# Designing a nanobody against urease accessory protein UreE

The target is a urease accessory protein UreE C-terminal domain-containing protein from Verrucomicrobiota.

Target sequence: MHLITTHFHDIPESKTRIPLKIDRRKLAKRRFRATADDGTDFGFDLPHPLKHGTPFHQTDEAVYLIDQAPEPVLRIEIADAEQAALYGWMIGNMHFKAAFESNAILAEDDPAVRQMLERSDIPFEEATAVFQPPSNAAAHHHH

Starting nanobody, numbered sequentially along the chain: DVQLQASGGGSVQAGGSLRLSCVASQNVSSFTQLGWYRQVPGSQRERVALIFRDKPYYAGSVEGRFTISRDNAKNSIYLQMNNLKPEDSAVYYCRAAKRKFYWGQGTQVTVSS

Modelled complex:
């Protein structure tokens, strides 16, 4: 089992890319164990969670990459920055995560979020995405 | 429920113009969002233009060339497309939304060099 305490950014073009498939909630943990698609076992002990697509290990022949699983999300189109701010605040106020695209907000697919959107006459659609909400590190700042 | 019928697609040379039309089965003024989207095979639909509460918004790639409008009396939404480029070739879909999304059938736009 390989212990991973660092990562890197460059992905060598000449090496075979081997994904490590992992769901978002497991990937968000500081310490975890996971198995890449070739059966290689890794232990992770990182100061910050890795993001989807990040290389974390390489050999002479291969580079290993985080392959975060897509998950159900609610996609809410937005027209401008004011609307994005309002919708983001509404979701965050309910203690749910949101991710931001140029024309949309992605929210966790939860019955409470659905109900809020419906009661507010905010149209949304179901989608599947690699969901990458911003970190909650700022929430610990209030002291 | 709500039906949208899109038309006006066709073939045109680069630099040409086309006007897409979308007729709704209900009053278009009752929707909070009215838009045009396009899709190239193998890609996701992308927003081209949107009317949100009477204010138009455009994708950066079409701003200054395309104009979205509506005619409440005719229950219609339009997309005027000027200075067309080969990159604008796609199937174009109209959409109306309030609590639900209603999509029109696609209309093909093909722009040749």
């Amino acid at each position: 089992m390989h212990l991973i305490t660092t990562h890197f950014h460059d992905i060598p073009e000449s090496k075979t890319r081997i994904p490590l498939k992992i769901d978002r909630r497991k990937l968000a943990k500081r310490r975890f164990r996971a198995t890449a698609d070739d059966g290689t076992d890794f232990g992770f002990d990182l100061p910050h969670p890795l993001k989807h697509g990040t290389p974390f290990h390489q050999t002479d022949e291969a580079v290993y990459l985080i392959d975060q699983a897509p998950e159900p999300v609610l996609r809410i189109e937005i027209a401008d920055a004011e609307q994005a701010a309002l919708y983001g605040w509404m979701i965050g106020n309910m203690h749910f995560k949101a991710a931001f695209e140029s024309n949309a907000i992605l929210a966790e697919d939860d019955p409470a979020v659905r109900q809020m959107l419906e009661r507010s006459d905010i149209p949304f659609e179901e989608a599947t995405a690699v969901f990458q909400p911003p970190s909650n590190a700022a929430a610990h700042h209030h002291h | 429920d709500v039906q949208l019928q899109a038309s006006g697609g066709g073939s045109v040379q680069a630099g040409g113009s086309l006007r897409l039309s979308c007729v709704a089965s209900q009053n278009v003024s009752s929707f909070t969002q009215l838009g045009w989207y396009r899709q190239v095979p193998g890609s996701q639909r992308e927003r081209v233009a949107l009317i949100f509460r009477d204010k138009p918004y455009y994708a950066g790639s079409v701003e200054g060339r395309f104009t979205i409008s509506r005619d409440n009396a005719k229950n219609s939404i339009y997309l005027q497309m000027n200075n067309l480029k080969p990159e604008d070739s796609a199937v174009y879909y109209c959409r109306a939304a309030k609590r639900k999304f209603y999509w029109g059938q696609g209309t093909q736009v093909t722009v040749s060099s």

All structures and binding effects here are computed predictions, not laboratory measurements.

## CDR2 and CDR3 against the target's loops

The first step is L50E/F52L/Y57M/F101L, and predicted affinity decreases sharply. In the starting binder, F52 rests against target A79 and Q83, Y57 hydrogen-bonds to target D80, and F101 covers target P123, F124 and E125. Binder L50 grazes target A79. The variant has no reliable pose, so we can only infer that losing aromatic surface, or bringing glutamate toward an acidic site, is costly.

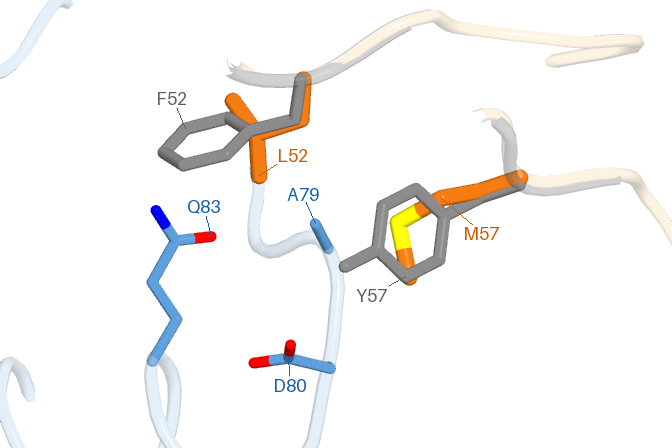
F52L and Y57M are overlaid on the parent pose near target A79, D80 and Q83, with old side chains gray, new ones orange and target residues blue. Only one of the repeated predictions is pictured each time, with dashes for its possible hydrogen bonds; the text follows the consensus of the predictions, so the two can differ.

Next, L50R/F101L scores far below the parent sequence, again without a dependable pose. Arginine may be too large and polar for the spot beside target A79, while leucine offers target P123 to E125 less flat surface than phenylalanine. Either change could be responsible.

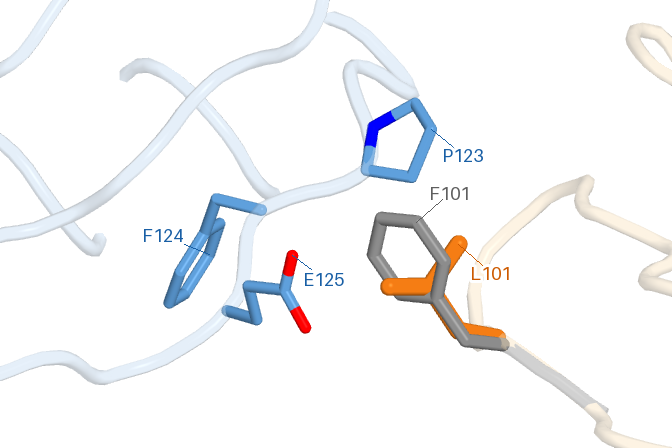
F101L is overlaid on the parent pose beside target P123, F124 and E125.

For Y57V/R95Q/R99D/F101D, the predicted effect is strongly negative. Besides the rings at 57 and 101, the binder gives up R95, which forms a salt bridge with target E77, and R99, which lies against target D121. The variant cannot be placed with confidence, but replacing positive charge with negative plausibly repels this carboxylate-rich surface.

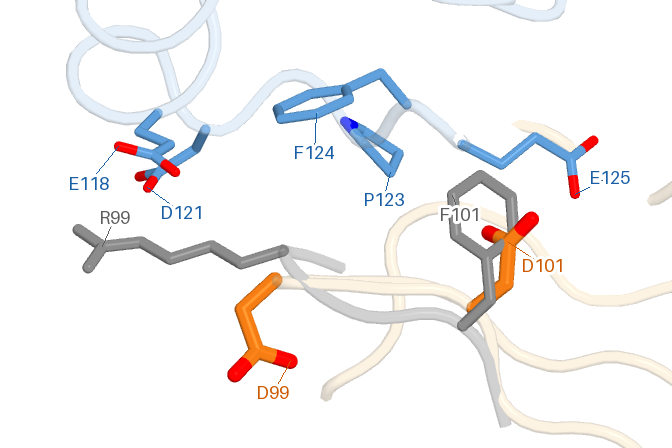
F101D and R99D are overlaid on the parent pose near target E118, D121 and P123 to E125.

With F52V/R95H/R99K/F101Y, computed binding is essentially unchanged, and the parent sequence stays. Binder V52 keeps contact with target A79 but not Q83, H95 loses the salt bridge to target E77, and K99 only brushes target P123 and F124. Meanwhile, the new Y101 hydrogen-bonds to the target backbone at E77 and P123. Gains and losses may cancel.

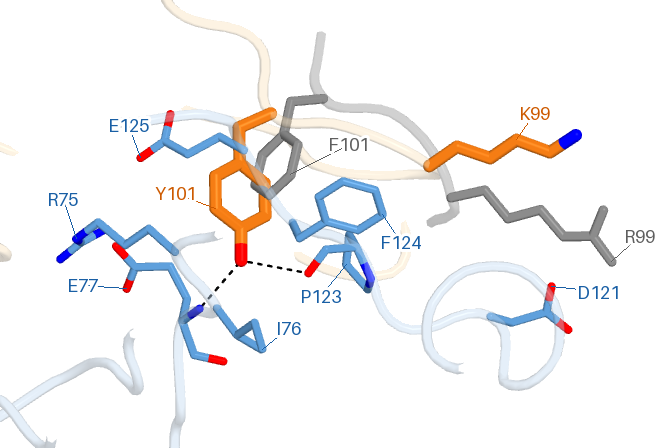
F101Y and R99K are shown with target E77, D121 and P123 to E125.

F52L/Y57F is predicted to destabilize the complex. Phenylalanine lacks the hydroxyl that suits binder Y57 to bonding with target D80, and leucine removes the ring beside target A79 and Q83. With no trustworthy pose for the variant, these explanations remain tentative.

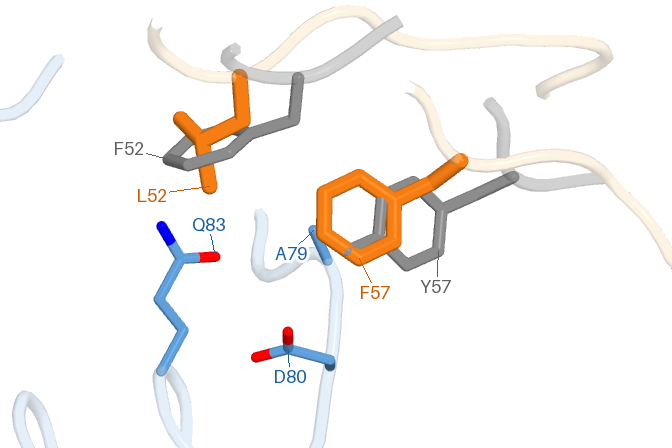
Y57F and F52L appear beside target A79, D80 and Q83.

## The surface around target P123

Predicted affinity increases with F52S/F101Y, which becomes the parent sequence. The small binder S52 retains only glancing contact with target A79 and Q83. Y101 preserves the packing against target P123 to E125 and adds hydrogen bonds to the backbone of target E77 and P123. Binder R99 also gains a main-chain hydrogen bond with target F124. Tyrosine plausibly helps by anchoring a ring that already fits, although this step does not separate the two changes.

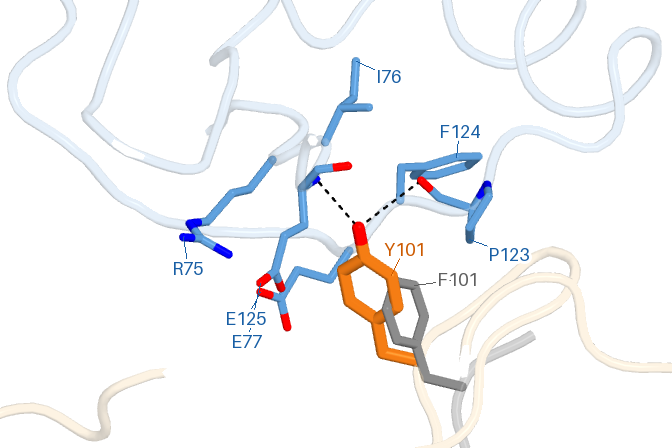
F101Y is shown with target R75 to E77 and P123 to E125.

Y101K alone makes computed binding go down. The lysine forms a salt bridge with target E125, but gives up tyrosine's backbone hydrogen bonds and its packing against target P123 and F124. New contacts elsewhere, with target D121 and E118, do not make up the difference. Even on an acidic target, a hydroxyl-bearing ring appears to suit this position better than a complementary charge.

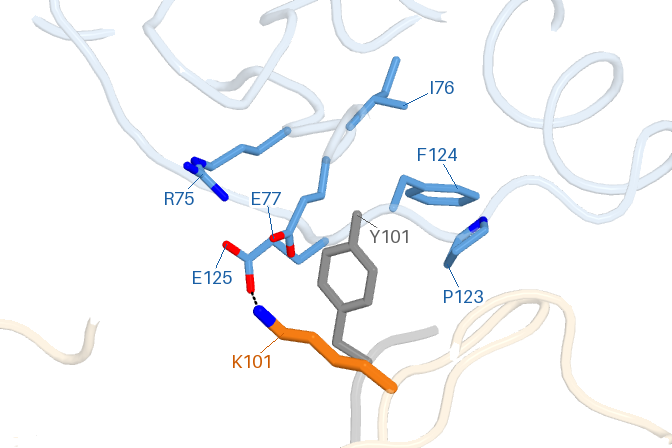
Y101K is shown with target E77, P123, F124 and E125.

The predicted effect of A97G is positive, and the change is carried forward. Removing the methyl group weakens direct contact with target P123. However, binder T32 now lies against target D121 and hydrogen-bonds to its backbone, while binder Q33 bonds to the backbone of target E77. Glycine may provide the room or flexibility for neighboring CDR1 to settle onto the target.

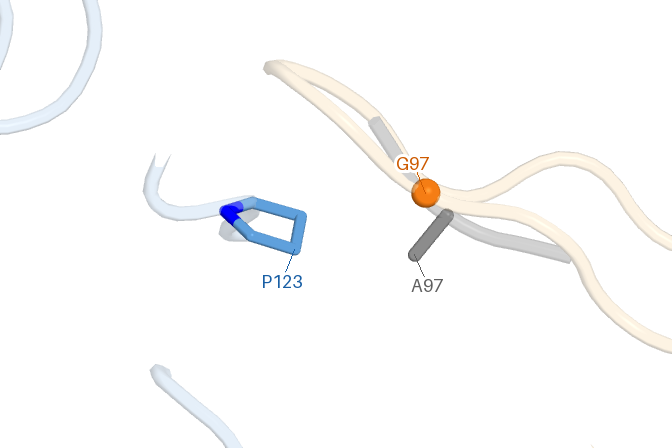
A97G is shown next to target P123.

## CDR1 and its neighboring loops

S30I scores about level with the parent sequence and is not kept. Neither serine nor isoleucine makes a lasting contact with the target, so the added hydrophobic surface presumably has nothing to bury against.

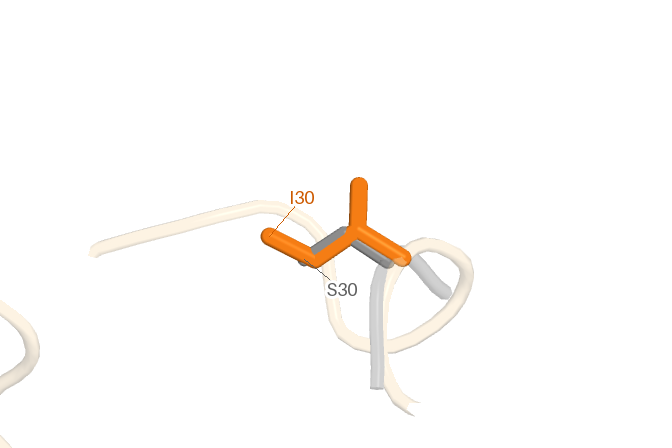
S30I is shown with no target residue close enough to draw.

Q33Y/R95T leaves predicted affinity about where it was, so the parent sequence stands. Binder Y33 trades a hydrogen bond to the backbone of target E77 for packing against that residue, and still touches target P123. T95 loses the salt bridge to target E77, while binder R47 gains contact with target N103. As in the earlier variant containing R95H, losing this salt bridge seems tolerable when other contacts form.

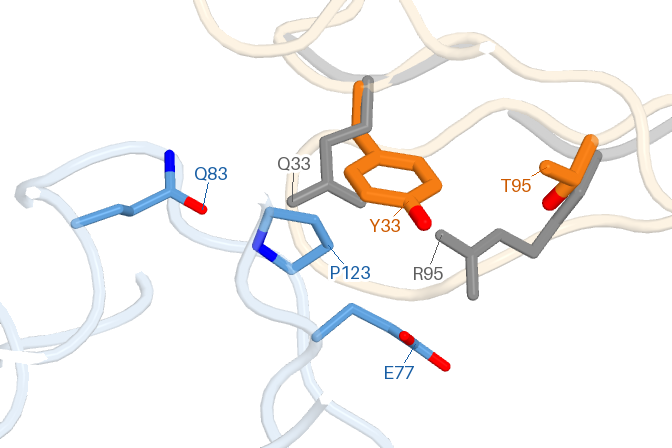
Q33Y and R95T appear with target E77, Q83 and P123.

Computed binding goes down with Y57F/K98S. Binder F57 still sits against target A79 and D80 but no longer hydrogen-bonds to D80. S98 keeps the main-chain bond to target I122, yet loses lysine's packing against target D121. This is another decline involving Y57F, which suggests that the hydroxyl matters, though neither step isolates it.

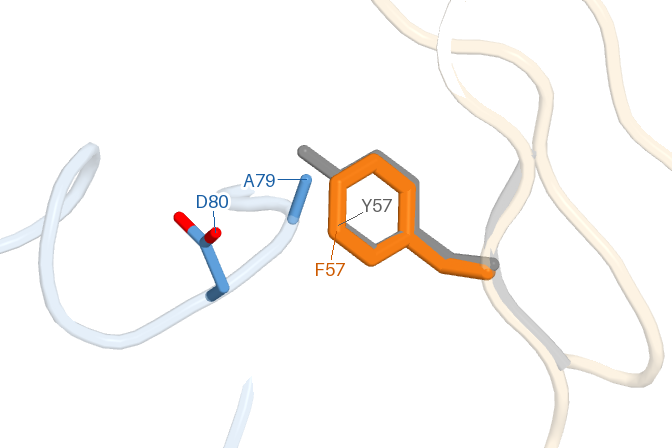
Y57F is shown beside target A79 and D80.

## The target's helices and the loops facing them

Q33M/D54G/P56T/K100R is predicted to stabilize the complex and becomes the parent sequence. Where binder K100 only skimmed target P123 and F124, R100 lies against F124 and forms a salt bridge with target E118, despite the nearby positive charge of target R114. M33 loses glutamine's bond to the backbone of target E77, and positions 54 and 56 make no persistent contact before or after.

Elsewhere, binder R53 gains a hydrogen bond to target Y87, and binder K55 and R95 pair with target E82 and E125, respectively. Removing an aspartate and a proline may let CDR2 adjust to the acidic surface, but no single change can take the credit.

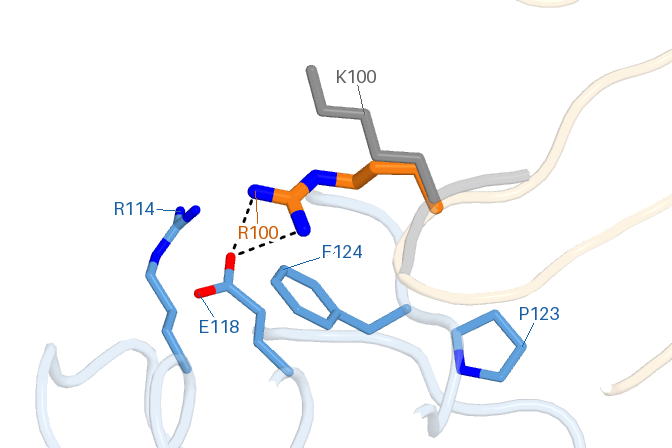
K100R is shown with target R114, E118, P123 and F124.

R53I/Y57M scores below the parent sequence. Binder R53 hydrogen-bonds to target Y87 and the backbone of S120 and D121, whereas isoleucine has no side-chain donors and makes only faint contact. M57 keeps target A79 but loses D80. Binder K55 picks up a salt bridge to target D80, apparently too little to compensate.

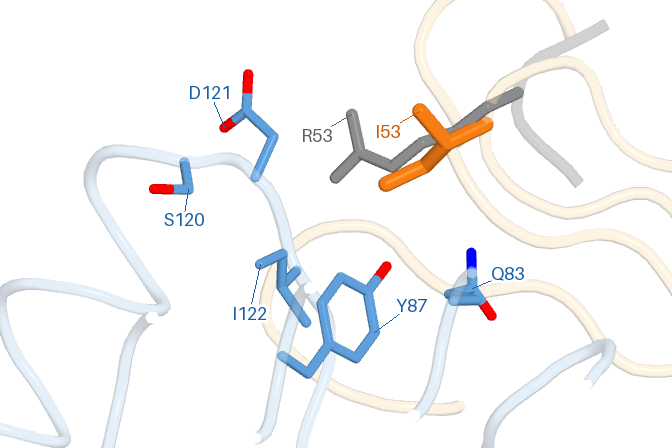
R53I appears among target Q83, Y87, S120, D121 and I122.

For S52W/R53N/G54E/K98R, the predicted effect is negative. Binder S52, which by now hydrogen-bonds to target Q83, gives way to a tryptophan spanning target E77, A79, Q83, Y87 and P123. R98 adds a salt bridge to target D121. However, N53 loses arginine's hydrogen bonds, E54 finds no partner, and binder K55 parts from target E82. The added contacts seem not to repay the disruption of CDR2's polar network.

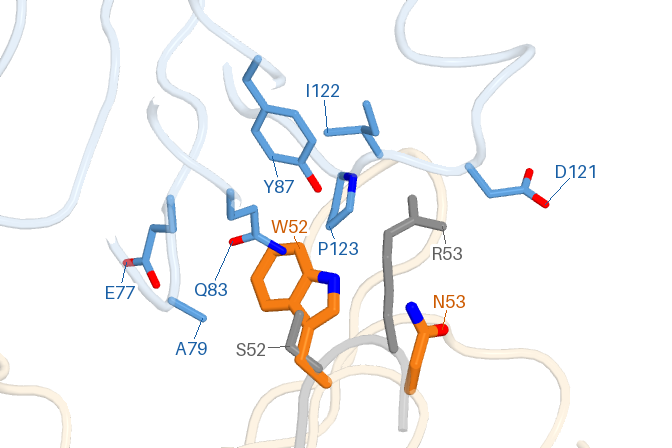
S52W and R53N are shown with target E77, A79, Q83, Y87, D121 and P123.

With S30K/G97A/R100K/Y101F, predicted affinity decreases. Binder K30 stays clear of the target, and A97 regains packing against target P123. K100 loses the salt bridge to target E118, while F101 still covers target P123 to E125 but loses the backbone hydrogen bonds. Three of these changes reverse earlier accepted ones, so the decline is consistent with their combined value.

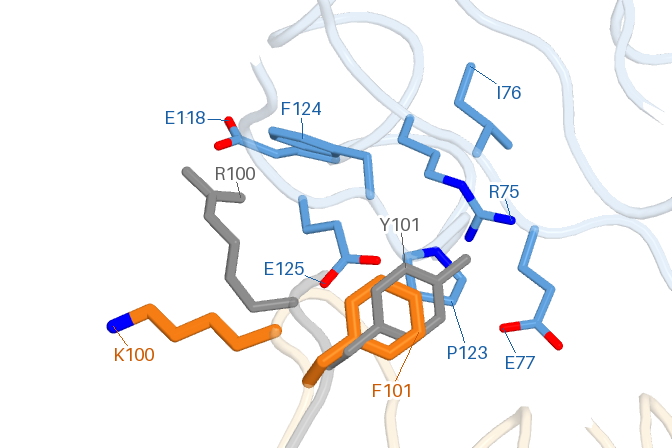
Y101F and R100K appear with target E77, E118 and P123 to E125.

## The interface as a whole

The best design carries Q33M/F52S/D54G/P56T/A97G/K100R/F101Y. It scores far above the starting nanobody, and its interface is predicted with moderate confidence.

Final sequence: DVQLQASGGGSVQAGGSLRLSCVASQNVSSFTMLGWYRQVPGSQRERVALISRGKTYYAGSVEGRFTISRDNAKNSIYLQMNNLKPEDSAVYYCRAGKRRYYWGQGTQVTVSS

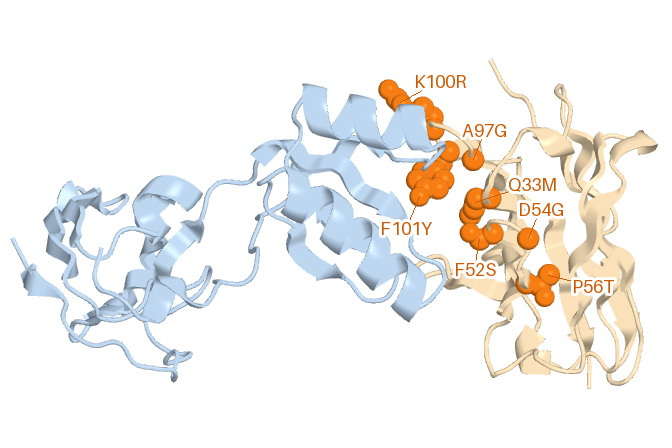
The final complex is shown with the target pale blue, the binder pale orange and side chains that differ from the start as orange spheres.

The predictions favor a binder that meets this acidic surface with positive charges and hydrogen-bond donors. Framework Y37 and R47 engage target E77, as does the seemingly more replaceable R95. Binder K55, R99 and R100 pair with target E82, D121 and E118, respectively, and R53 reaches target Y87 and the backbone of S120 and D121. The main chain of binder K98 and R99 bonds to that of target I122 and F124.

Tyrosine is favored at binder position 101, and probably at 57, where it combines packing with hydrogen bonding. Glycine is preferred to alanine at 97, and a small serine suffices at 52. The predictions argue against lysine at 101 and, on evidence from combined changes only, against a charge at 50, acidic residues at 99 and 101, and the loss of R53 or Y57.